A single arginine stands among many glutamates at this site on the arginine repressor of Enterococcus, the target of the nanobody designs compared here. All structures and effects on binding come from a computational model, and none is measured.

The target sequence is: MRKAQRHQVIKDLIHQESIHTQEELLGRLKELGVDATQATISRDIRDLKIVKTPDLNGENRFVLFQEMTVPSEEKQAASLNQLIQEHVTKVDTAQFLTILHTLPNNAQLLAAALDEYTLEQKVATLAGFDTIVIITKSVEDAEELAEFFLSRL

The starting nanobody is: ELQLVESGGGLVQAGGSLTVSCAASGFTLSDHDIGWSRQAPGKERELVAGIYTGGRTFYADTVKGRFTISRDNAKNTLYLQMNSLKPEDTAMYYCARLRPGRRPRAFSIQYWGQGTQVTVSG

Backbone model:
């Protein structure tokens, strides 16, 4: 298995499960067909910036450092959801583009909120008068973003 | 600090019903896509039900028609009503906040709780 694939399995495991020790992580990886040594897993933990944080029982578990949420993200999510509900009239896709149609003169306000919010698929946004074009990396990413917007309507 | 705390699991007879709940703190449930996943021993984790911010729900085929997800925004609490339970429903049930912008699947989970055990006998 390639290093990048092994890294993705590790990230998925620690995100979905409460894993407390490196030995436990290695055991779960072996169950998934990933053959690695303790030394390799130790380097992966450092390279991925995996840290320990107390769970609800007070036992340390592995988490990705970047997944710690900050208060402003929650406010940005609430604001974006409201703007989508109030201003988006139609959602389209064209290949790797997600297209939002808005009420007249509302595209730039919504685009500003989108620029502040992290959506992994979003490469860039371009806003006109009543239209936002979101550039993504693939057809699948554009479709996923379209579903995200539609689910807020 | 973000927390999801599941409760209400237990032992139930086949054909019976059970409701599990999930109290959220540190964020508003209705601002995010939220769901229930489960994992039985030796099985892959399965996303069984979810509710989008706008209120639309989805269910895995394995539970459709038997399980109902709901959200109480005033209590910031998510529920899963499970009816017509089968031994195959035996699993640890996790409340989950889903990654924004991604299709709902087991490995799209951004945050999850400690889980509550549901055991169906019989």
């Amino acid at each position: 298995m390639r290093k990048a694939q092994r890294h993705q399995v590790i990230k998925d495991l620690i995100h979905q499960e409460s894993i407390h020790t490196q030995e436990e992580l290695l055991g779960r990886l072996k169950e998934l067909g990933v053959d690695a040594t303790q030394a390799t897993i130790s380097r992966d933990i450092r390279d991925l910036k995996i840290v320990k944080t107390p769970d609800l029982n007070g036992e340390n578990r592995f988490v990705l450092f970047q997944e710690m949420t900050v208060p402003s993200e929650e406010k940005q999510a609430a604001s974006l959801n409201q703007l989508i509900q109030e201003h988006v009239t139609k959602v389209d896709t064209a290949q790797f583009l997600t297209i939002l149609h808005t009420l007249p003169n509302n595209a730039q306000l919504l685009a500003a909120a989108l620029d502040e919010y992290t959506l992994e698929q979003k490469v860039a946004t371009l806003a006109g008068f009543d239209t936002i074009v979101i550039i993504t990396k693939s057809v699948e990413d554009a479709e996923e973003l379209a579903e995200f917007f539609l689910s807020r309507l | 600090e973000l927390q999801l705390v599941e409760s209400g699991g237990g032992l139930v007879q086949a054909g019976g019903s059970l409701t599990v709940s999930c109290a959220a703190s540190g964020f508003t449930l209705s601002d995010h896509d939220i769901g229930w996943s489960r994992q039985a021993p030796g099985k892959e984790r399965e996303l069984v039900a979810g509710i989008y911010t706008g209120g639309r729900t989805f269910y895995a085929d394995t539970v459709k028609g038997r399980f109902t997800i709901s959200r109480d925004n005033a209590k910031n609490t998510l529920y899963l009503q499970m009816n017509s339970l089968k031994p195959e429903d035996t699993a640890m049930y996790y409340c989950a906040r889903l990654r924004p912008g991604r299709r709902p699947r087991a490995f799209s989970i951004q945050y999850w709780g400690q889980g509550t055990q549901v055991t169906v006998s019989g």

Residues are numbered sequentially along each chain, without an antibody scheme. The site's arginine, Arg152, forms a salt bridge with binder Asp33. CDR1 lies along the target helix bearing Glu74 and Asn81, CDR2 meets target Ser151, and CDR3 presents Arg102, Arg103 and Arg105 to an acidic patch around target Glu144.

The first variant, p.Gly101His, is a far poorer predicted binder than the start. In CDR3, Gly101 hydrogen-bonds through its backbone to target Gln121, whereas with histidine the model finds no reliable placement for the nanobody. Such a close backbone approach may leave no room for a ring.

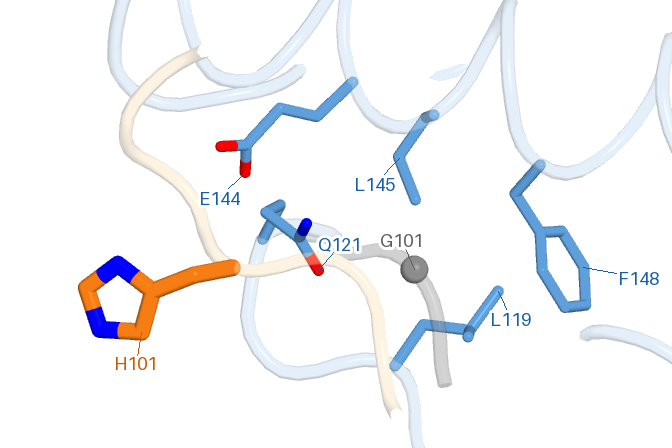
Replacement p.Gly101His is overlaid on the earlier pose near target Gln121 and Phe148, with the old side chain gray, the new one orange and target residues blue. Only one of the repeated predictions is pictured each time, with dashes for its possible hydrogen bonds; a bond that most other predictions lack is treated as absent in the text.

The replacement p.Tyr111Phe leaves computed binding essentially unchanged, and the start remains the running best. Neither ring at this CDR3 position holds a steady contact with the target, which may explain why the hydroxyl is dispensable. The pose shifts and binder Arg99 gains a salt bridge to target Glu120, without net benefit.

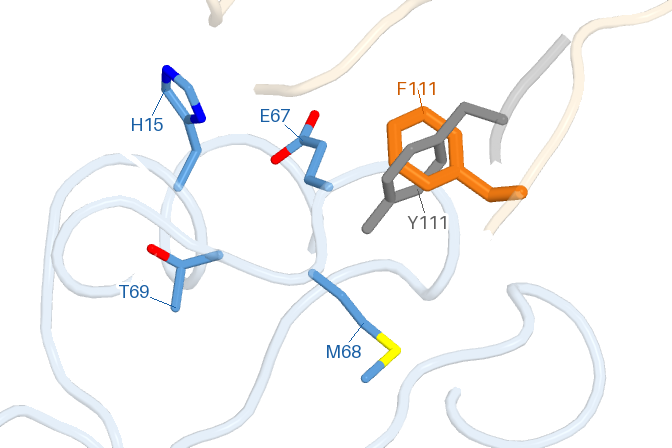
Replacement p.Tyr111Phe is shown with target His15, Glu67, Met68 and Thr69.

In CDR1, p.Asp31Thr is predicted to be harmless but no improvement, and is not kept. Threonine preserves the contact with target Ala78 and the backbone hydrogen bond to Asn81, while also reaching Glu74 and Ala77. As the nanobody shifts, its Thr28 gains hydrogen bonds to target Glu74 and its Arg97 loses a salt bridge there, changes that may cancel.

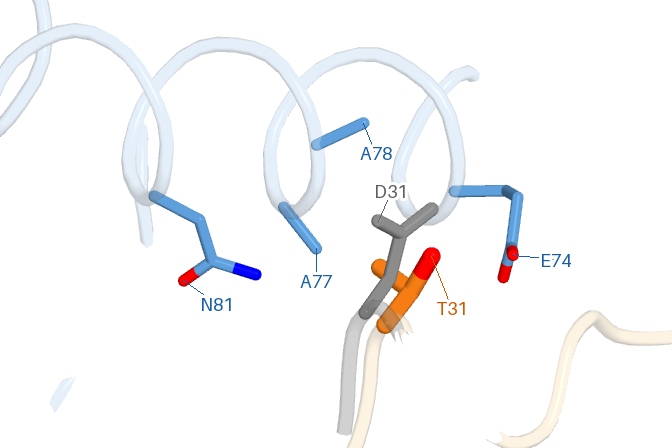
Replacement p.Asp31Thr appears beside target Glu74, Ala77, Ala78 and Asn81.

With p.Arg102Phe/p.Phe107Glu, both in CDR3, computed binding goes down steeply. Arg102 forms salt bridges with target Glu120, Asp141 and Glu144 and rests against Gln121, while Phe107 has no stable partner. The variant cannot be docked with confidence. Removing a positive charge from this acidic cluster is the likelier cause, although the pair does not separate the two effects.

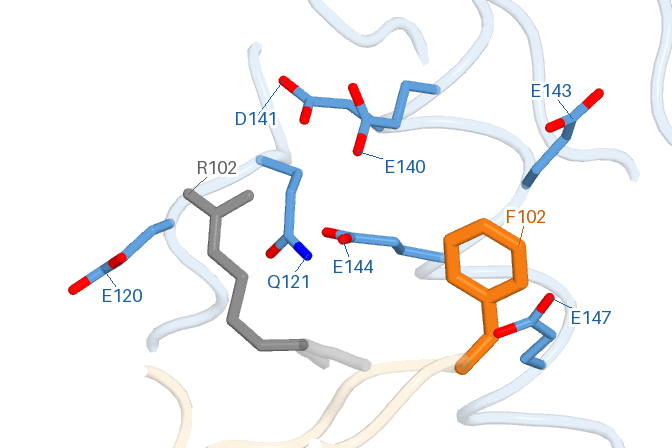
Replacement p.Arg102Phe is laid onto the earlier pose among target Glu120, Gln121, Asp141 and Glu144.

The CDR2 replacement p.Thr53Val is expected to enhance affinity, and this variant becomes the running best. Threonine lies against target Asn81 and Arg152 and hydrogen-bonds to the latter. Valine, similar in shape with a methyl in place of the hydroxyl, keeps the packing and gives up the bond. Plausibly, that bond does not repay the cost of stripping water from the hydroxyl.

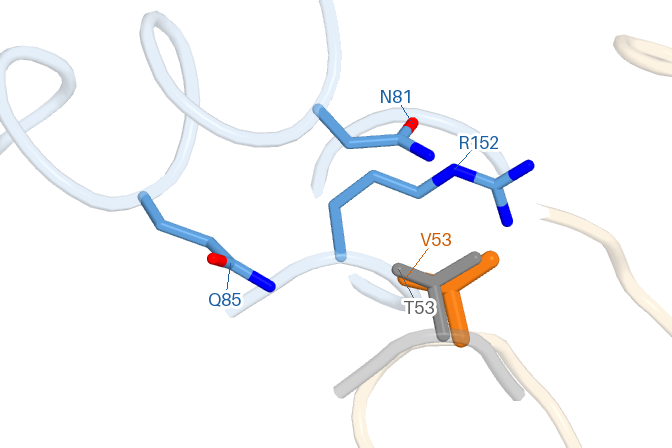
Replacement p.Thr53Val is shown with target Asn81, Gln85 and Arg152.

On this background, p.Gly101Leu makes the nanobody much less likely to bind, by the model. No dependable pose remains in which to assess the glycine's backbone bond to target Gln121. Since aliphatic leucine fares as badly as polar histidine, the position probably needs either the small size of glycine or its unusual backbone freedom.

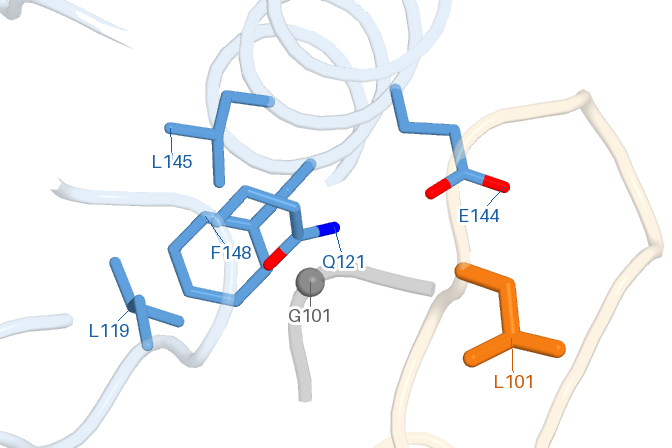
Replacement p.Gly101Leu is overlaid on the earlier pose near target Leu119, Gln121 and Phe148.

The variant p.His32Phe is a better predicted binder and takes over as the running best. In CDR1, histidine's hydrogen bond to target Glu74 gives way to phenylalanine packing against Glu74 and Ala77. The alanine methyl and the glutamate's methylene groups offer a nonpolar surface that seems to suit the ring. The gain survives a shift that parts binder Pro100 from target Leu119 and binder Arg105 from target Glu144.

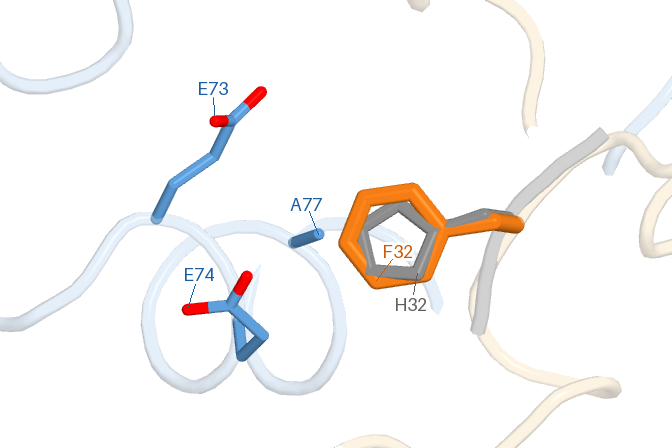
Replacement p.His32Phe appears beside target Glu73, Glu74 and Ala77.

Expected affinity holds level with p.Gly54Gln, so glycine stays. This CDR2 position keeps its main-chain hydrogen bond to the backbone of target Ser151, and glutamine adds packing against Ser151, Arg152 and Leu153. There is evidently room for a side chain here, though restraining a flexible one may cost what its contacts earn.

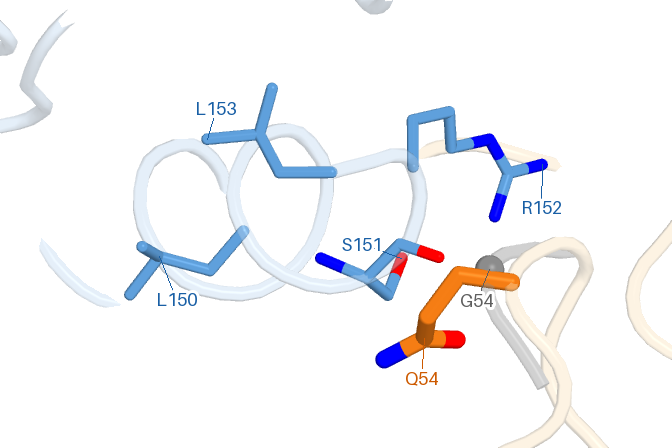
Replacement p.Gly54Gln is shown with target Ser151, Arg152 and Leu153.

The replacement p.Ile34Thr is predicted to be harmless, without displacing the running best. Neither residue at this CDR1 position engages the target consistently, so the smaller, more polar side chain has no direct interaction to alter.

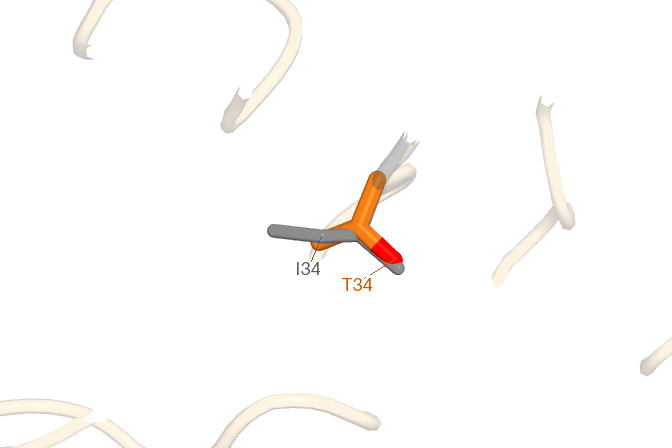
Replacement p.Ile34Thr is shown with the old binder laid onto the new pose and no target residue near enough to draw.

Applied to the design carrying Val53 and Phe32, p.Asp31Thr again leaves computed binding where it is and is set aside. Threonine adds target Ala77 to the Ala78 contact and retains the backbone bond to Asn81. The earlier exchange recurs, with target Glu74 gaining hydrogen bonds to binder Thr28 and losing its salt bridge to binder Arg97.

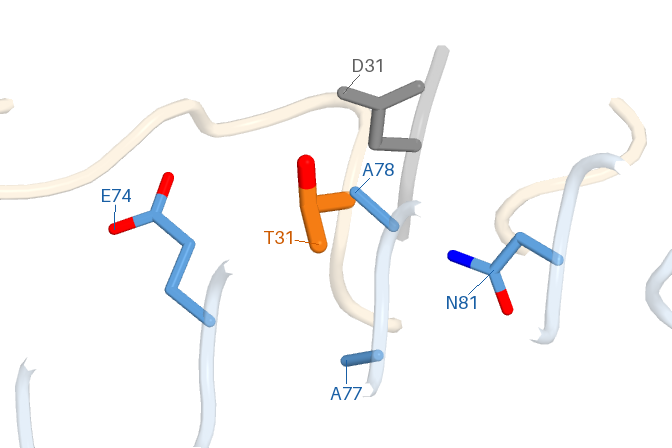
Replacement p.Asp31Thr is drawn with target Glu74, Ala77, Ala78 and Asn81.

The pair p.Phe27Lys/p.Arg56Thr is expected to reduce affinity greatly. Phe27 in CDR1 only grazes target Glu74, as Arg56 in CDR2 does target Ser151, yet the variant yields no credible complex. These slight contacts do not explain the loss. Disturbed loop structure is possible, but neither replacement can be singled out.

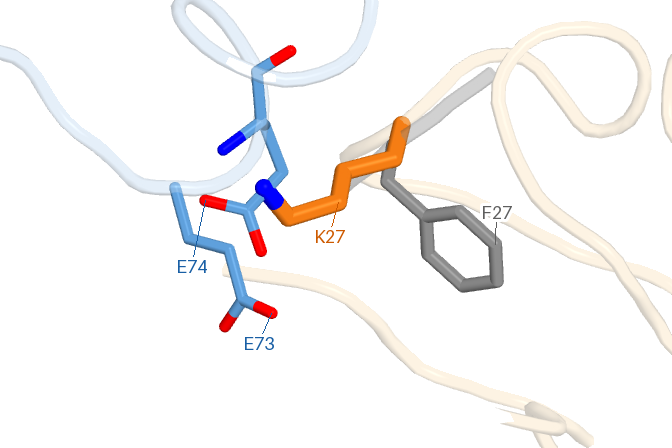
Replacement p.Phe27Lys is laid onto the earlier pose beside target Glu73 and Glu74.

Together, p.Phe27Met/p.Tyr52Ala are predicted to be harmful. Methionine brushes target Glu74 much as phenylalanine does, but in CDR2 alanine scarcely reaches target Ser151, against which the tyrosine rests. Binder Arg103 also loses a backbone hydrogen bond to target Glu144. Lost aromatic packing at position 52 is a reasonable explanation, although a contribution from position 27 cannot be excluded.

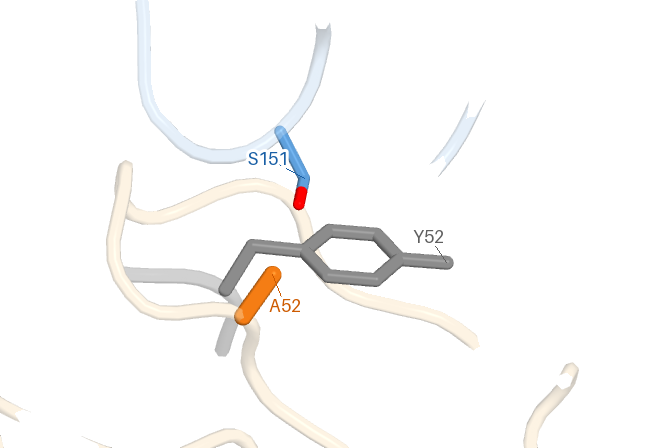
Replacement p.Tyr52Ala is shown with target Ser151.

With p.Asp31Val/p.Phe107Glu, computed binding goes up, and both replacements enter the running best. Valine extends the packing from target Ala78 to Glu74 and Ala77 and keeps the backbone bond to Asn81, while position 107 still lacks a steady contact. Target Glu74 again trades binder Arg97 for Thr28, and binder Gln110 loses a hydrogen bond to target Glu73.

Threonine at position 31 makes similar contacts without benefit, so any advantage of valine may lie in its wholly nonpolar side chain, though Glu107 could also contribute. The presence of Glu107 in an improved design further suggests that losing Arg102 drives the earlier collapse.

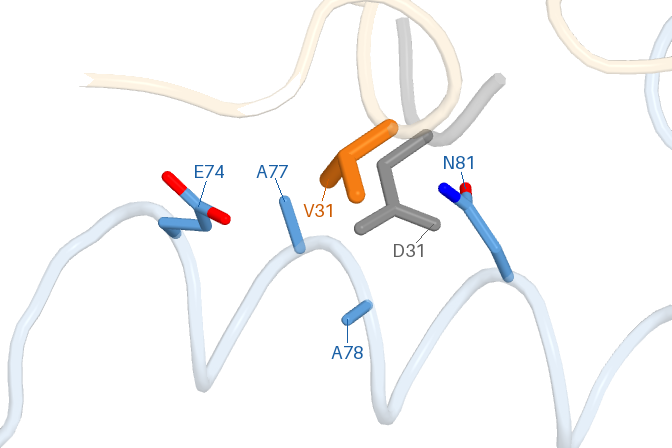
Replacement p.Asp31Val appears beside target Glu74, Ala77, Ala78 and Asn81.

The variant p.Phe32Arg/p.Pro100Val is a much poorer predicted binder. Arg32 forms a salt bridge with target Glu74 in place of the ring's packing, and Val100 in CDR3 keeps proline's contact with target Tyr117 while adding Phe148. The nanobody shifts, however, and its Val31, Gly54 and Arg102 lose their links to target Ala77, Ser151 and Asp141, respectively. Either the missing ring or the loss of proline's rigidity could underlie this disruption across all three loops.

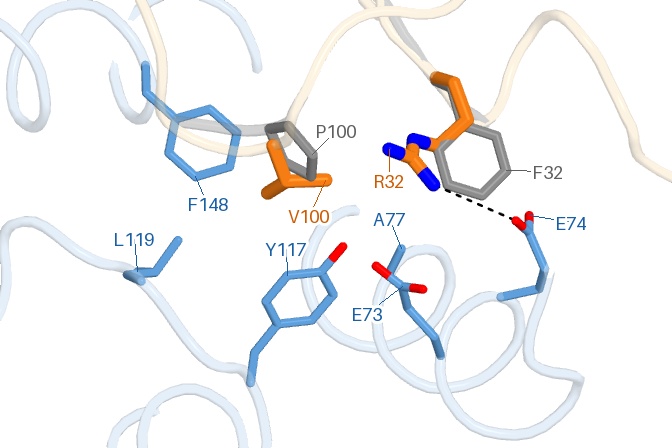
Replacements p.Phe32Arg/p.Pro100Val are shown with the old binder laid onto the new pose, near target Glu74, Ala77, Tyr117 and Phe148.

With p.Phe32Tyr, the nanobody is about as likely to bind as the running best, by the model, and phenylalanine is retained. Tyrosine lies against target Glu73 and Glu74, rather than Glu74 and Ala77, and hydrogen-bonds to Glu73, while binder Arg103 loses a salt bridge to target Glu140. A six-membered aromatic ring appears to serve with or without a hydroxyl.

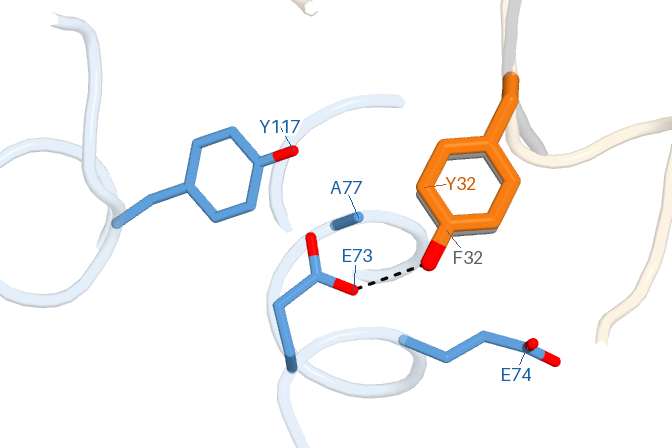
Replacement p.Phe32Tyr is drawn with target Glu73, Glu74, Ala77 and Tyr117.

The best design overall carries p.Asp31Val/p.His32Phe/p.Thr53Val/p.Phe107Glu and is a far better predicted binder than the start, with a confidently modelled interface.

Its sequence is: ELQLVESGGGLVQAGGSLTVSCAASGFTLSVFDIGWSRQAPGKERELVAGIYVGGRTFYADTVKGRFTISRDNAKNTLYLQMNSLKPEDTAMYYCARLRPGRRPRAESIQYWGQGTQVTVSG

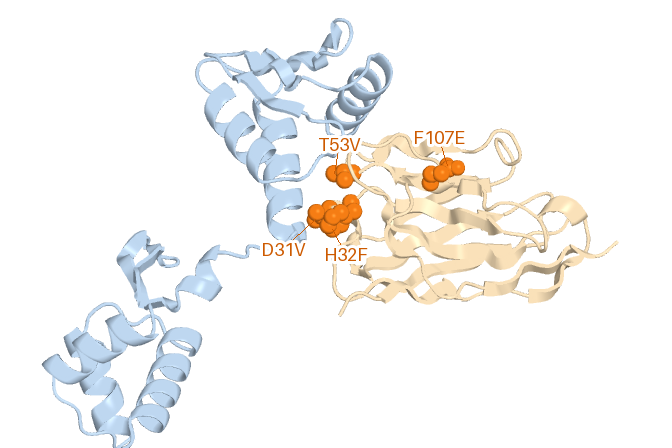
The whole final complex shows the target in pale blue and the binder in pale orange, with side chains that differ from the start as orange spheres.

Against this target, the predictions favor nonpolar packing along the helix from Glu74 to Asn81, supplied by phenylalanine or tyrosine at binder position 32, valine at 53 and probably valine at 31. Across the acidic patch they favor positive charge, with binder Arg102 facing target Glu120, Asp141 and Glu144. Binder Arg103 and Arg105 add salt bridges nearby, and binder Asp33 pairs with target Arg152, though none of these is varied. The preferred designs also keep glycine at 101 for the approach to target Gln121, and keep Tyr52 and the backbone of position 54 against target Ser151.

The predictions most clearly disfavor a bulky residue at binder position 101. On the less certain evidence of paired replacements, they also argue against removing the charge at 102, shrinking Tyr52, combining Lys27 with Thr56, or combining Arg32 with Val100. Even on so acidic a surface, an added salt bridge does not by itself make a better predicted binder.